# Mutating an antibody Fv against a GNAT family acetyltransferase

The target was a GNAT family acetyltransferase from Burkholderiaceae.

Target sequence: MNETRLPDAPVHYKCIMVRALESSDMEAFAEIMSLPGVRRGTLSVGYRSPEQLAAWYERRLKTGVNVCAVIGERVVGHASLEIHAQSRSHSAHLGLAVHDAYHGRGVGSALLQSLIDCADAALGLRRIDLTVFSDNAPAIALYRKSGFVEEGASRGFALRDGVLADVLHMARLVDAPRFQTN

Starting Fv, with each chain numbered sequentially: VH: QVQLQESGPGLVKPSETLSLTCTVSGGSLSGFYLSWIRQPPGKGLEWIGYILVEGYAAYNPSLKSRVTISVDTAKNQFSLNLNSVTAADTAVYYCARRKKYVRKDSPSPDDLYVWGQGTPVTVSS VL: DIVMTQSPLSLPVTPGEPASMSCRSSQSFLNSDPDNGLDWYLQKPGQSPQLLIYLDSQRASGVSDRFSGSGSGTNFTLKISRVEAEDVGVYYCMQREELPLTFGPGTKVDIK

Predicted complex (target, then binder):
Amino acid sequence: MNETRLPDAPVHYKCIMVRALESSDMEAFAEIMSLPGVRRGTLSVGYRSPEQLAAWYERRLKTGVNVCAVIGERVVGHASLEIHAQSRSHSAHLGLAVHDAYHGRGVGSALLQSLIDCADAALGLRRIDLTVFSDNAPAIALYRKSGFVEEGASRGFALRDGVLADVLHMARLVDAPRFQTN
Amino acid sequence: QVQLQESGPGLVKPSETLSLTCTVSGGSLSGFYLSWIRQPPGKGLEWIGYILVEGYAAYNPSLKSRVTISVDTAKNQFSLNLNSVTAADTAVYYCARRKKYVRKDSPSPDDLYVWGQGTPVTVSS
Amino acid sequence: DIVMTQSPLSLPVTPGEPASMSCRSSQSFLNSDPDNGLDWYLQKPGQSPQLLIYLDSQRASGVSDRFSGSGSGTNFTLKISRVEAEDVGVYYCMQREELPLTFGPGTKVDIK
């Protein structure tokens, strides 16, 4: 059952390879998800072992696309599309995480561009949506550059370090009707 | 206990294709970078490229237009094709298997990084 | 490409004495902690390379504790606390921080 895999070969962005996340990547994936910056920037709570991530990965393989970014021989980031069902099957939810030590090197851009290309060309998706903490200016800037538009905000959406945190909801649409002005 | 063995012709004519096969015994292909390295006579080591069992490959830019690495999981083998060879491609060719994920303070298995014995290839008329 | 250099290129040694050699990269390894993708190999005469040190400081299985590696940034060192006759060969460093993977030119260790 590989209908949701990327079409074929990995994509390179300078020294960054983007490829499908594989079961042999689960130890590296667990490391990324345990990093302080990644934990702070995600809605996930608590520690997950490589075994728990492998189980999660196997479930998500059926409903979406998962890619990783590699520099040299190190996995340095992950991104996913979770495709919605039924009347929402034209759309997917985006997740993205970059290894704390590899910010500012184009990893997020490479992952995001790869999934947008996959969504448009291989999956025919009309909508990609995401949530992002409202104080995450670098991520918001990245999404805006890629055609994502803010659709709303949720106050107190998550508890982070004992403090309520707000999120923005953003989406990228293909051939969507324009919002009416005035 | 893991052993890698290169096989293929030791003499190749200029402009032809060099084809080598690495057979892995006592170990798996999955979870490893399956690599080719060469060493010209009296010189240092040059990384040619690698492949993962899933088909993802990367090549040295100096060889990229001429090189293909492939894997045959049924035979537990991976192969090198280098097109349009010249005398500059004369070298000892090594295959190697390197563990995909390595951390400090993990137990170090005996077969973490394993090289074949190498096979000399001469490019000559 | 990350260019690796090594010094000295030729290192005559006396058995029983310490030896040291260095490897330098053309750009800093940018890991925040501690997994520098720098490995050391020994190629004994007539043999294939064998792994000595991985992640700049970790000894491979079966490697004598006479060998130690250290370094950071652009500078890496391999030390032999007490040279033995079996240590003869060419020592290569290799970086796995980015593609293409690159080796240093080698330090040839010979007995005086």

All structures and effects described here are unverified predictions from a structural model, not measurements.

## Design 1: light P34V

Light Pro34, in CDR-L1, had no steady contact with the target. The P34V variant, set against the starting Fv, was predicted to be a stronger binder. The valine packed against target Arg74, probably adding a little nonpolar contact along that long side chain. This design became the parent, the best so far and the base for further mutations.

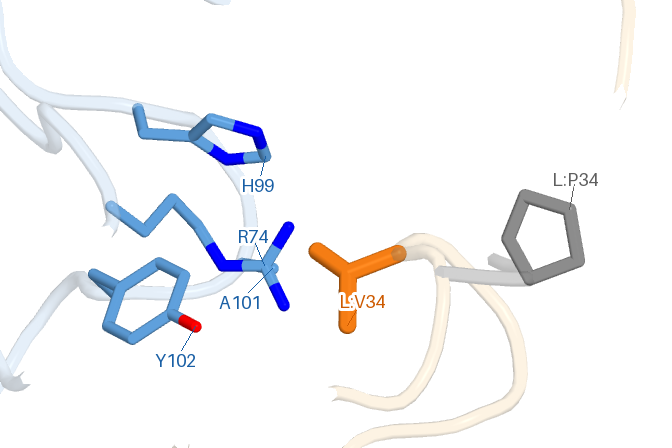
Light P34V near target Arg74, His99, Ala101 and Tyr102, with the old binder laid onto the new pose (old side chain gray, new orange, target blue). Dashes in these pictures mark polar contacts in a single prediction; only those that persist from model to model count as bonds in the text.

## Design 2: light G37Y

Light Gly37, in the same loop, only grazed target Arg74. Carrying G37Y, the modelled complex appeared more stable than the parent. The tyrosine lay against target Glu73 and Arg74, and heavy Tyr101 gained contact with target Glu31. The broad ring likely filled space that glycine had left empty. G37Y was carried forward.

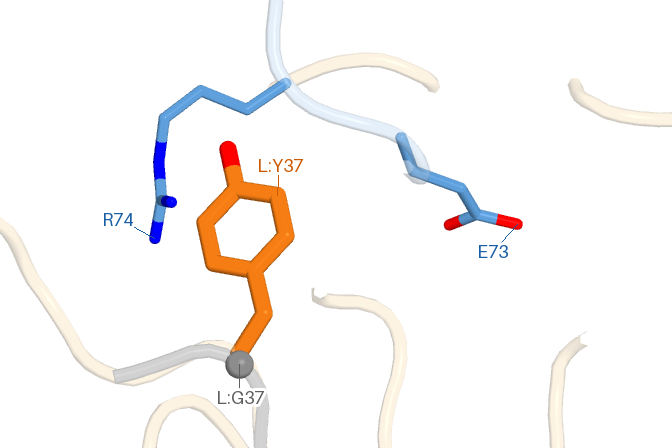
Light G37Y with target Glu73 and Arg74.

## Design 3: light Y37E

Light Tyr37 spanned target Glu73 and Arg74. With Y37E in place, predicted binding fell sharply. The glutamate made a salt bridge to Arg74 but no longer packed on Glu73, and light Arg96 lost a backbone hydrogen bond to that residue. The new ion pair apparently could not replace the ring's packing. Tyr37 stayed.

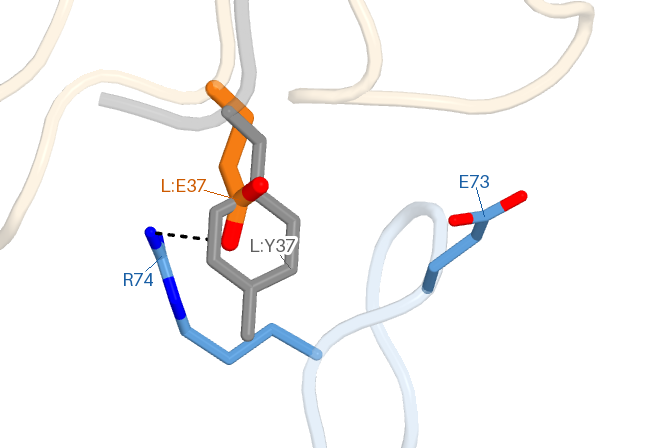
Light Y37E with target Glu73 and Arg74.

## Design 4: heavy L52D

Heavy Leu52, in CDR-H2, rested against target Arg19. The model gave impaired binding for L52D. Although opposite in charge to Arg19, the aspartate found no steady partner. Heavy Tyr56 gained contact with target Ala20 but lost its hydrogen bond to Glu22, and heavy Lys100 lost its salt bridge to target Asp25. Arg19 probably served here as a packing surface, which suited leucine better. The parent was kept.

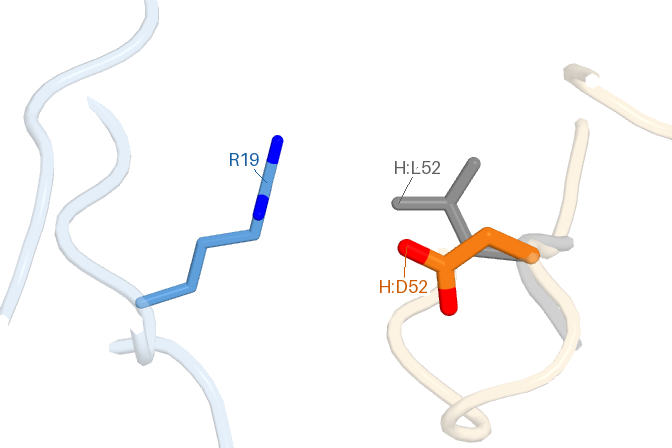
Heavy L52D with target Arg19.

## Design 5: heavy R98I

Heavy Arg98, in CDR-H3, formed a salt bridge with target Glu73. The R98I variant was expected to lose much of its affinity. The model could not place it reliably on the target, so its contacts were unknown. Isoleucine cannot pair with a carboxylate, which suggested that the salt bridge was an anchor. Arg98 stayed.

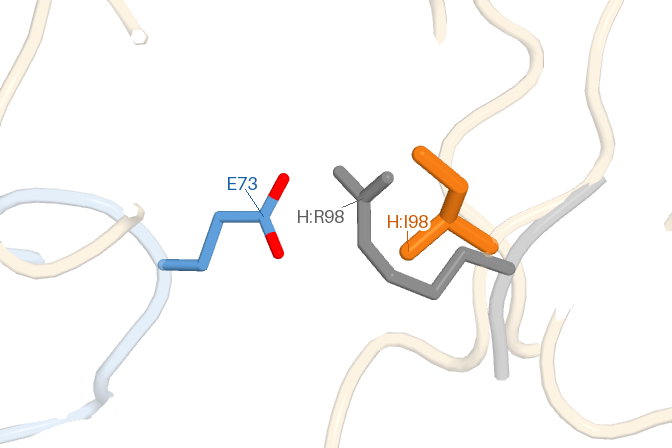
Heavy R98I with target Glu73, the variant laid onto the parent's pose.

## Design 6: heavy E54S and D105G, light V34Y and Q58G

Heavy Glu54, in CDR-H2, pressed against the like-charged target Glu22, and light Val34 packed on target Arg74. Heavy Asp105 (CDR-H3) and light Gln58 (CDR-L2) had no steady contacts. Set against the parent, this variant was predicted to bind more strongly.

Heavy Ser54 hydrogen-bonded to target Glu22, light Tyr34 reached target His99 and Ala101, and neither glycine engaged the target. Heavy Tyr56 lost its hydrogen bond to Glu22, while heavy Lys100 gained a salt bridge to it and light Glu97 gained a hydrogen bond to target Tyr102. Relieved repulsion and new aromatic packing were both plausible causes, but no mutation could be credited alone. All four entered the parent.

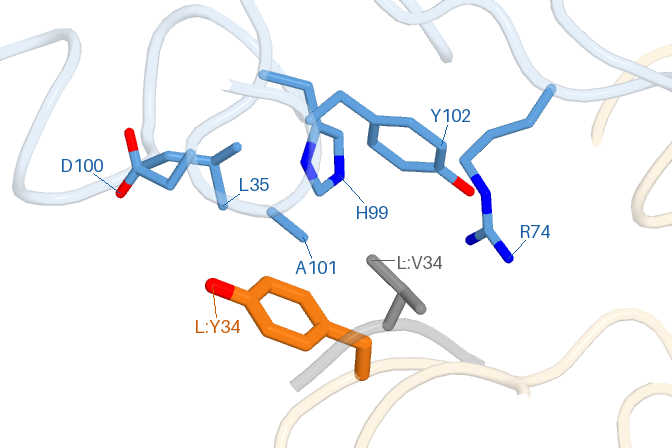
Light V34Y with target Leu35, Arg74, His99, Asp100, Ala101 and Tyr102.

## Design 7: heavy Y56T, light Y34F, Y37T and L101I

Heavy Tyr56, in CDR-H2, covered target Pro7, Pro10, Arg19 and Ala20, hydrogen-bonding to the Ala20 backbone. Light Tyr34 touched target His99 and Ala101, light Tyr37 touched Glu73 and Arg74, and light Leu101 (CDR-L3) touched Glu73. Carrying these mutations, the modelled complex appeared less stable than the parent.

Light Phe34 and Ile101 preserved the old packing, and Phe34 added target Leu35. Heavy Thr56, however, reached only Arg19, and light Thr37 hardly met Arg74. Elsewhere, light Glu98 gained target Cys15, while heavy Tyr101 lost target Glu31 and light Glu97 lost its bond to target Tyr102. Shrinking two rings to threonine was the likeliest cost, though neither change was isolated. None of the mutations was kept.

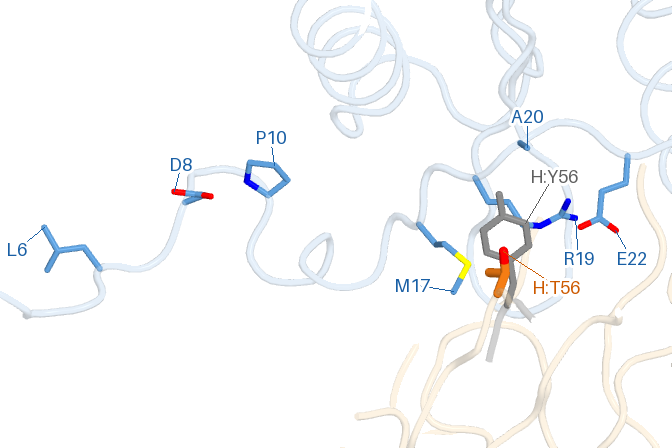
Heavy Y56T with target residues including Pro10, Arg19, Ala20 and Glu22.

## Design 8: heavy S54K and Y56K, light Y37H and R96Y

Heavy Ser54 bonded to target Glu22, heavy Tyr56 covered the patch around target Arg19, and light Tyr37 lay across target Glu73 and Arg74. Light Arg96, in CDR-L3, held Glu73 through packing, a salt bridge and a backbone hydrogen bond. With these mutations in place, predicted binding fell steeply, and no dependable pose emerged. Removing a charge partner of Glu73 or putting lysine near Arg19 could have contributed, but the effects could not be separated. The parent stood.

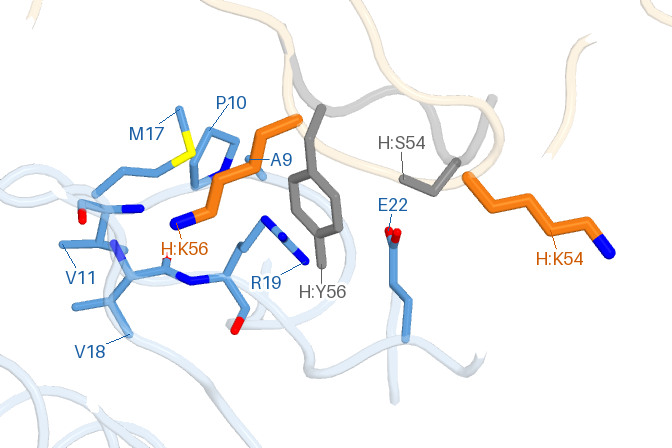
Heavy Y56K and S54K with target residues including Pro10, Arg19 and Glu22, the variant laid onto the parent's pose.

## Design 9: heavy Y33H

Heavy Tyr33, in CDR-H1, packed on target Glu73 and hydrogen-bonded to its backbone. The model gave essentially unaltered binding for Y33H. Histidine kept the packing without the hydrogen bond, and light Glu97 lost its bond to target Tyr102. A smaller ring seemed sufficient, but it offered no advantage, so Tyr33 stayed.

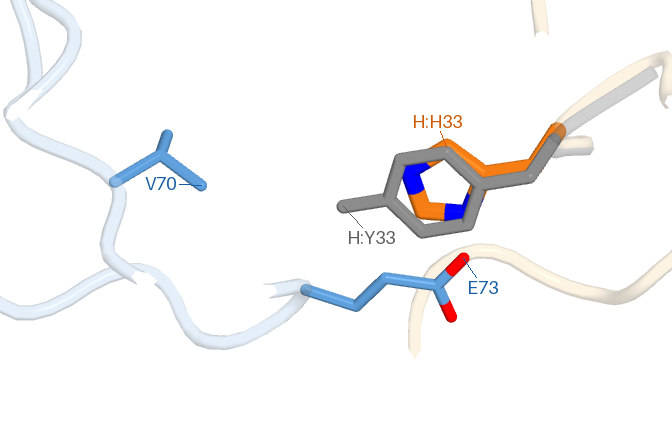
Heavy Y33H with target Val70 and Glu73.

## Design 10: light D35W

Light Asp35, in CDR-L1, hydrogen-bonded to target Arg74 through its own backbone. The D35W variant was expected to lose affinity. The backbone bond survived and the tryptophan added no contact, so the contacts did not explain the decline. The large ring may have suited the loop poorly. Asp35 was retained.

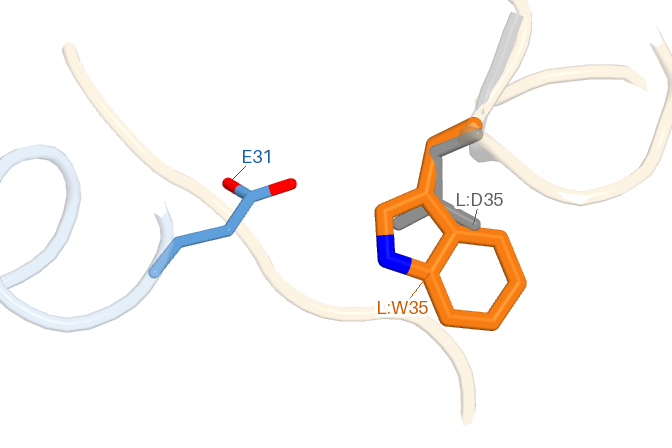
Light D35W with target Glu31.

## Design 11: heavy R103K

Heavy Arg103, in CDR-H3, had no steady partner on the target. The R103K variant, set against the parent, was predicted to be a roughly equivalent binder. Lysine made no steady contact either, and exchanging one positive side chain for another presumably changed little. The mutation was not adopted.

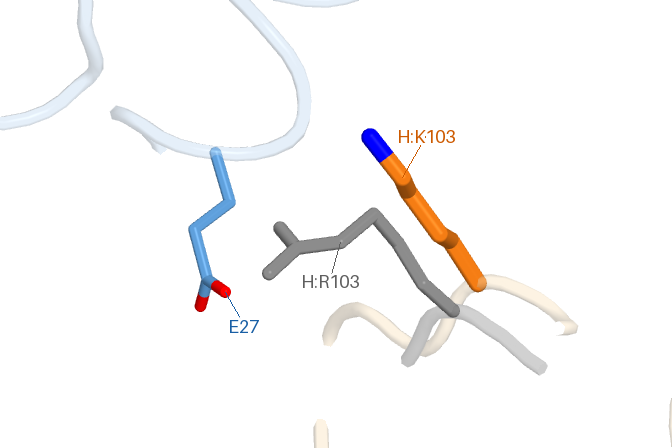
Heavy R103K with target Glu27.

## Design 12: heavy Y33F

Heavy Tyr33 still offered target Glu73 both its ring and its hydroxyl. Carrying Y33F, the modelled complex appeared about as stable as the parent. Phenylalanine kept the packing and gave up the hydrogen bond. Together with Y33H, this suggested that the bond was dispensable while a ring remained. The parent was unchanged.

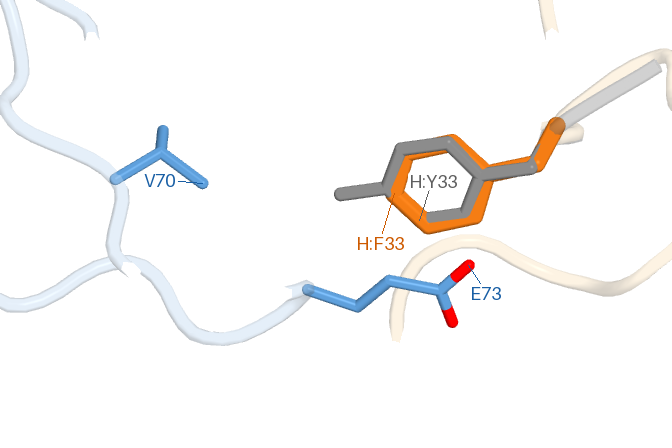
Heavy Y33F with target Val70 and Glu73.

## Design 13: light Y37Q

Light Tyr37 packed across target Glu73 and Arg74. With Y37Q in place, predicted binding dropped a long way. Glutamine touched only Arg74. Because this neutral side chain suffered as glutamate had, lost ring packing on Glu73 explained both results better than charge did. Tyr37 stayed.

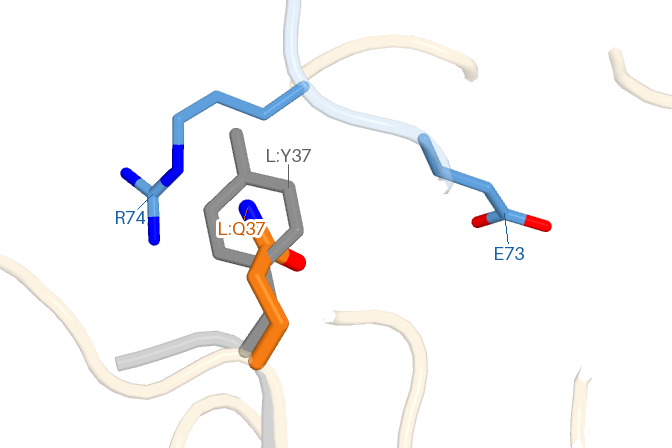
Light Y37Q with target Glu73 and Arg74.

## Design 14: heavy R98G and K100R, light Y34E and D35N

Heavy Arg98 paired with target Glu73. Heavy Lys100, also in CDR-H3, sat near the like-charged target Arg19 but formed salt bridges to Glu22 and Asp25 and a hydrogen bond to Ser24. Light Tyr34 packed on target His99 and Ala101, and the light Asp35 backbone bonded to target Arg74. The model gave severely impaired binding for this combination and could not settle on a pose. Given R98I, losing Arg98 might have been enough, so the other mutations could not be judged. None was kept.

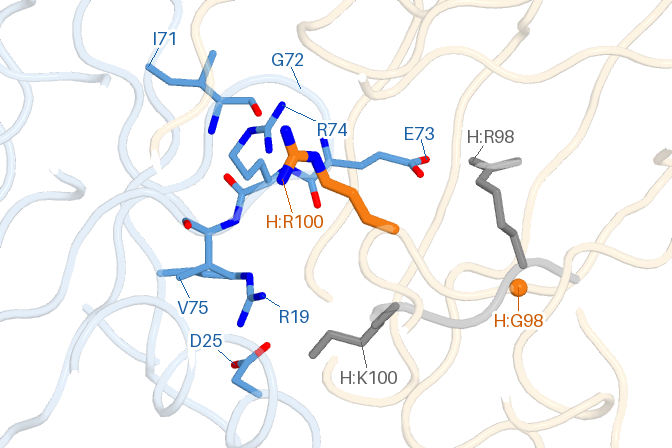
Heavy K100R and R98G with target residues including Arg19, Asp25 and Glu73, the variant laid onto the parent's pose.

## The final design

Design 6 was the best overall, carrying heavy E54S and D105G and light P34Y, G37Y and Q58G. It was predicted to bind far better than the starting Fv, with a confidently modelled interface.

Final sequence: VH: QVQLQESGPGLVKPSETLSLTCTVSGGSLSGFYLSWIRQPPGKGLEWIGYILVSGYAAYNPSLKSRVTISVDTAKNQFSLNLNSVTAADTAVYYCARRKKYVRKGSPSPDDLYVWGQGTPVTVSS VL: DIVMTQSPLSLPVTPGEPASMSCRSSQSFLNSDYDNYLDWYLQKPGQSPQLLIYLDSGRASGVSDRFSGSGSGTNFTLKISRVEAEDVGVYYCMQREELPLTFGPGTKVDIK

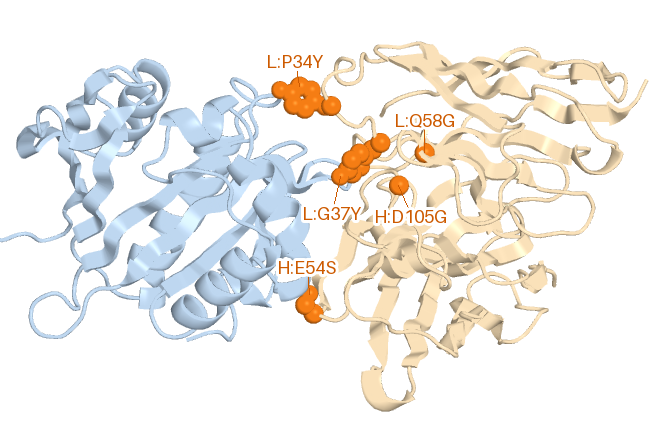
The whole final complex, with the target pale blue, the binder pale orange and the side chains that differ from the start as orange spheres.

## What this target wants from a binder

Above all, the predictions favored surrounding target Glu73 and Arg74. That meant positive partners for Glu73 at heavy Arg98 and light Arg96, although only Arg98 was tested alone, and a tyrosine at light 37 lying across both target residues. At heavy 33, tyrosine, phenylalanine and histidine served about equally.

Around target Arg19, the predictions favored packing from heavy Leu52 and, less certainly, Tyr56. Near target Glu22 and Asp25, the best design had neutral heavy Ser54 and positive heavy Lys100, and against target His99 and Ala101 it had an aromatic ring at light 34. These last choices were never tested singly.

The predictions argued against removing heavy Arg98, putting glutamate or glutamine at light 37, or placing tryptophan at light 35. They also warned against trading packing for an acid just because a target arginine lay nearby, which lowered predicted binding at both heavy 52 and light 37.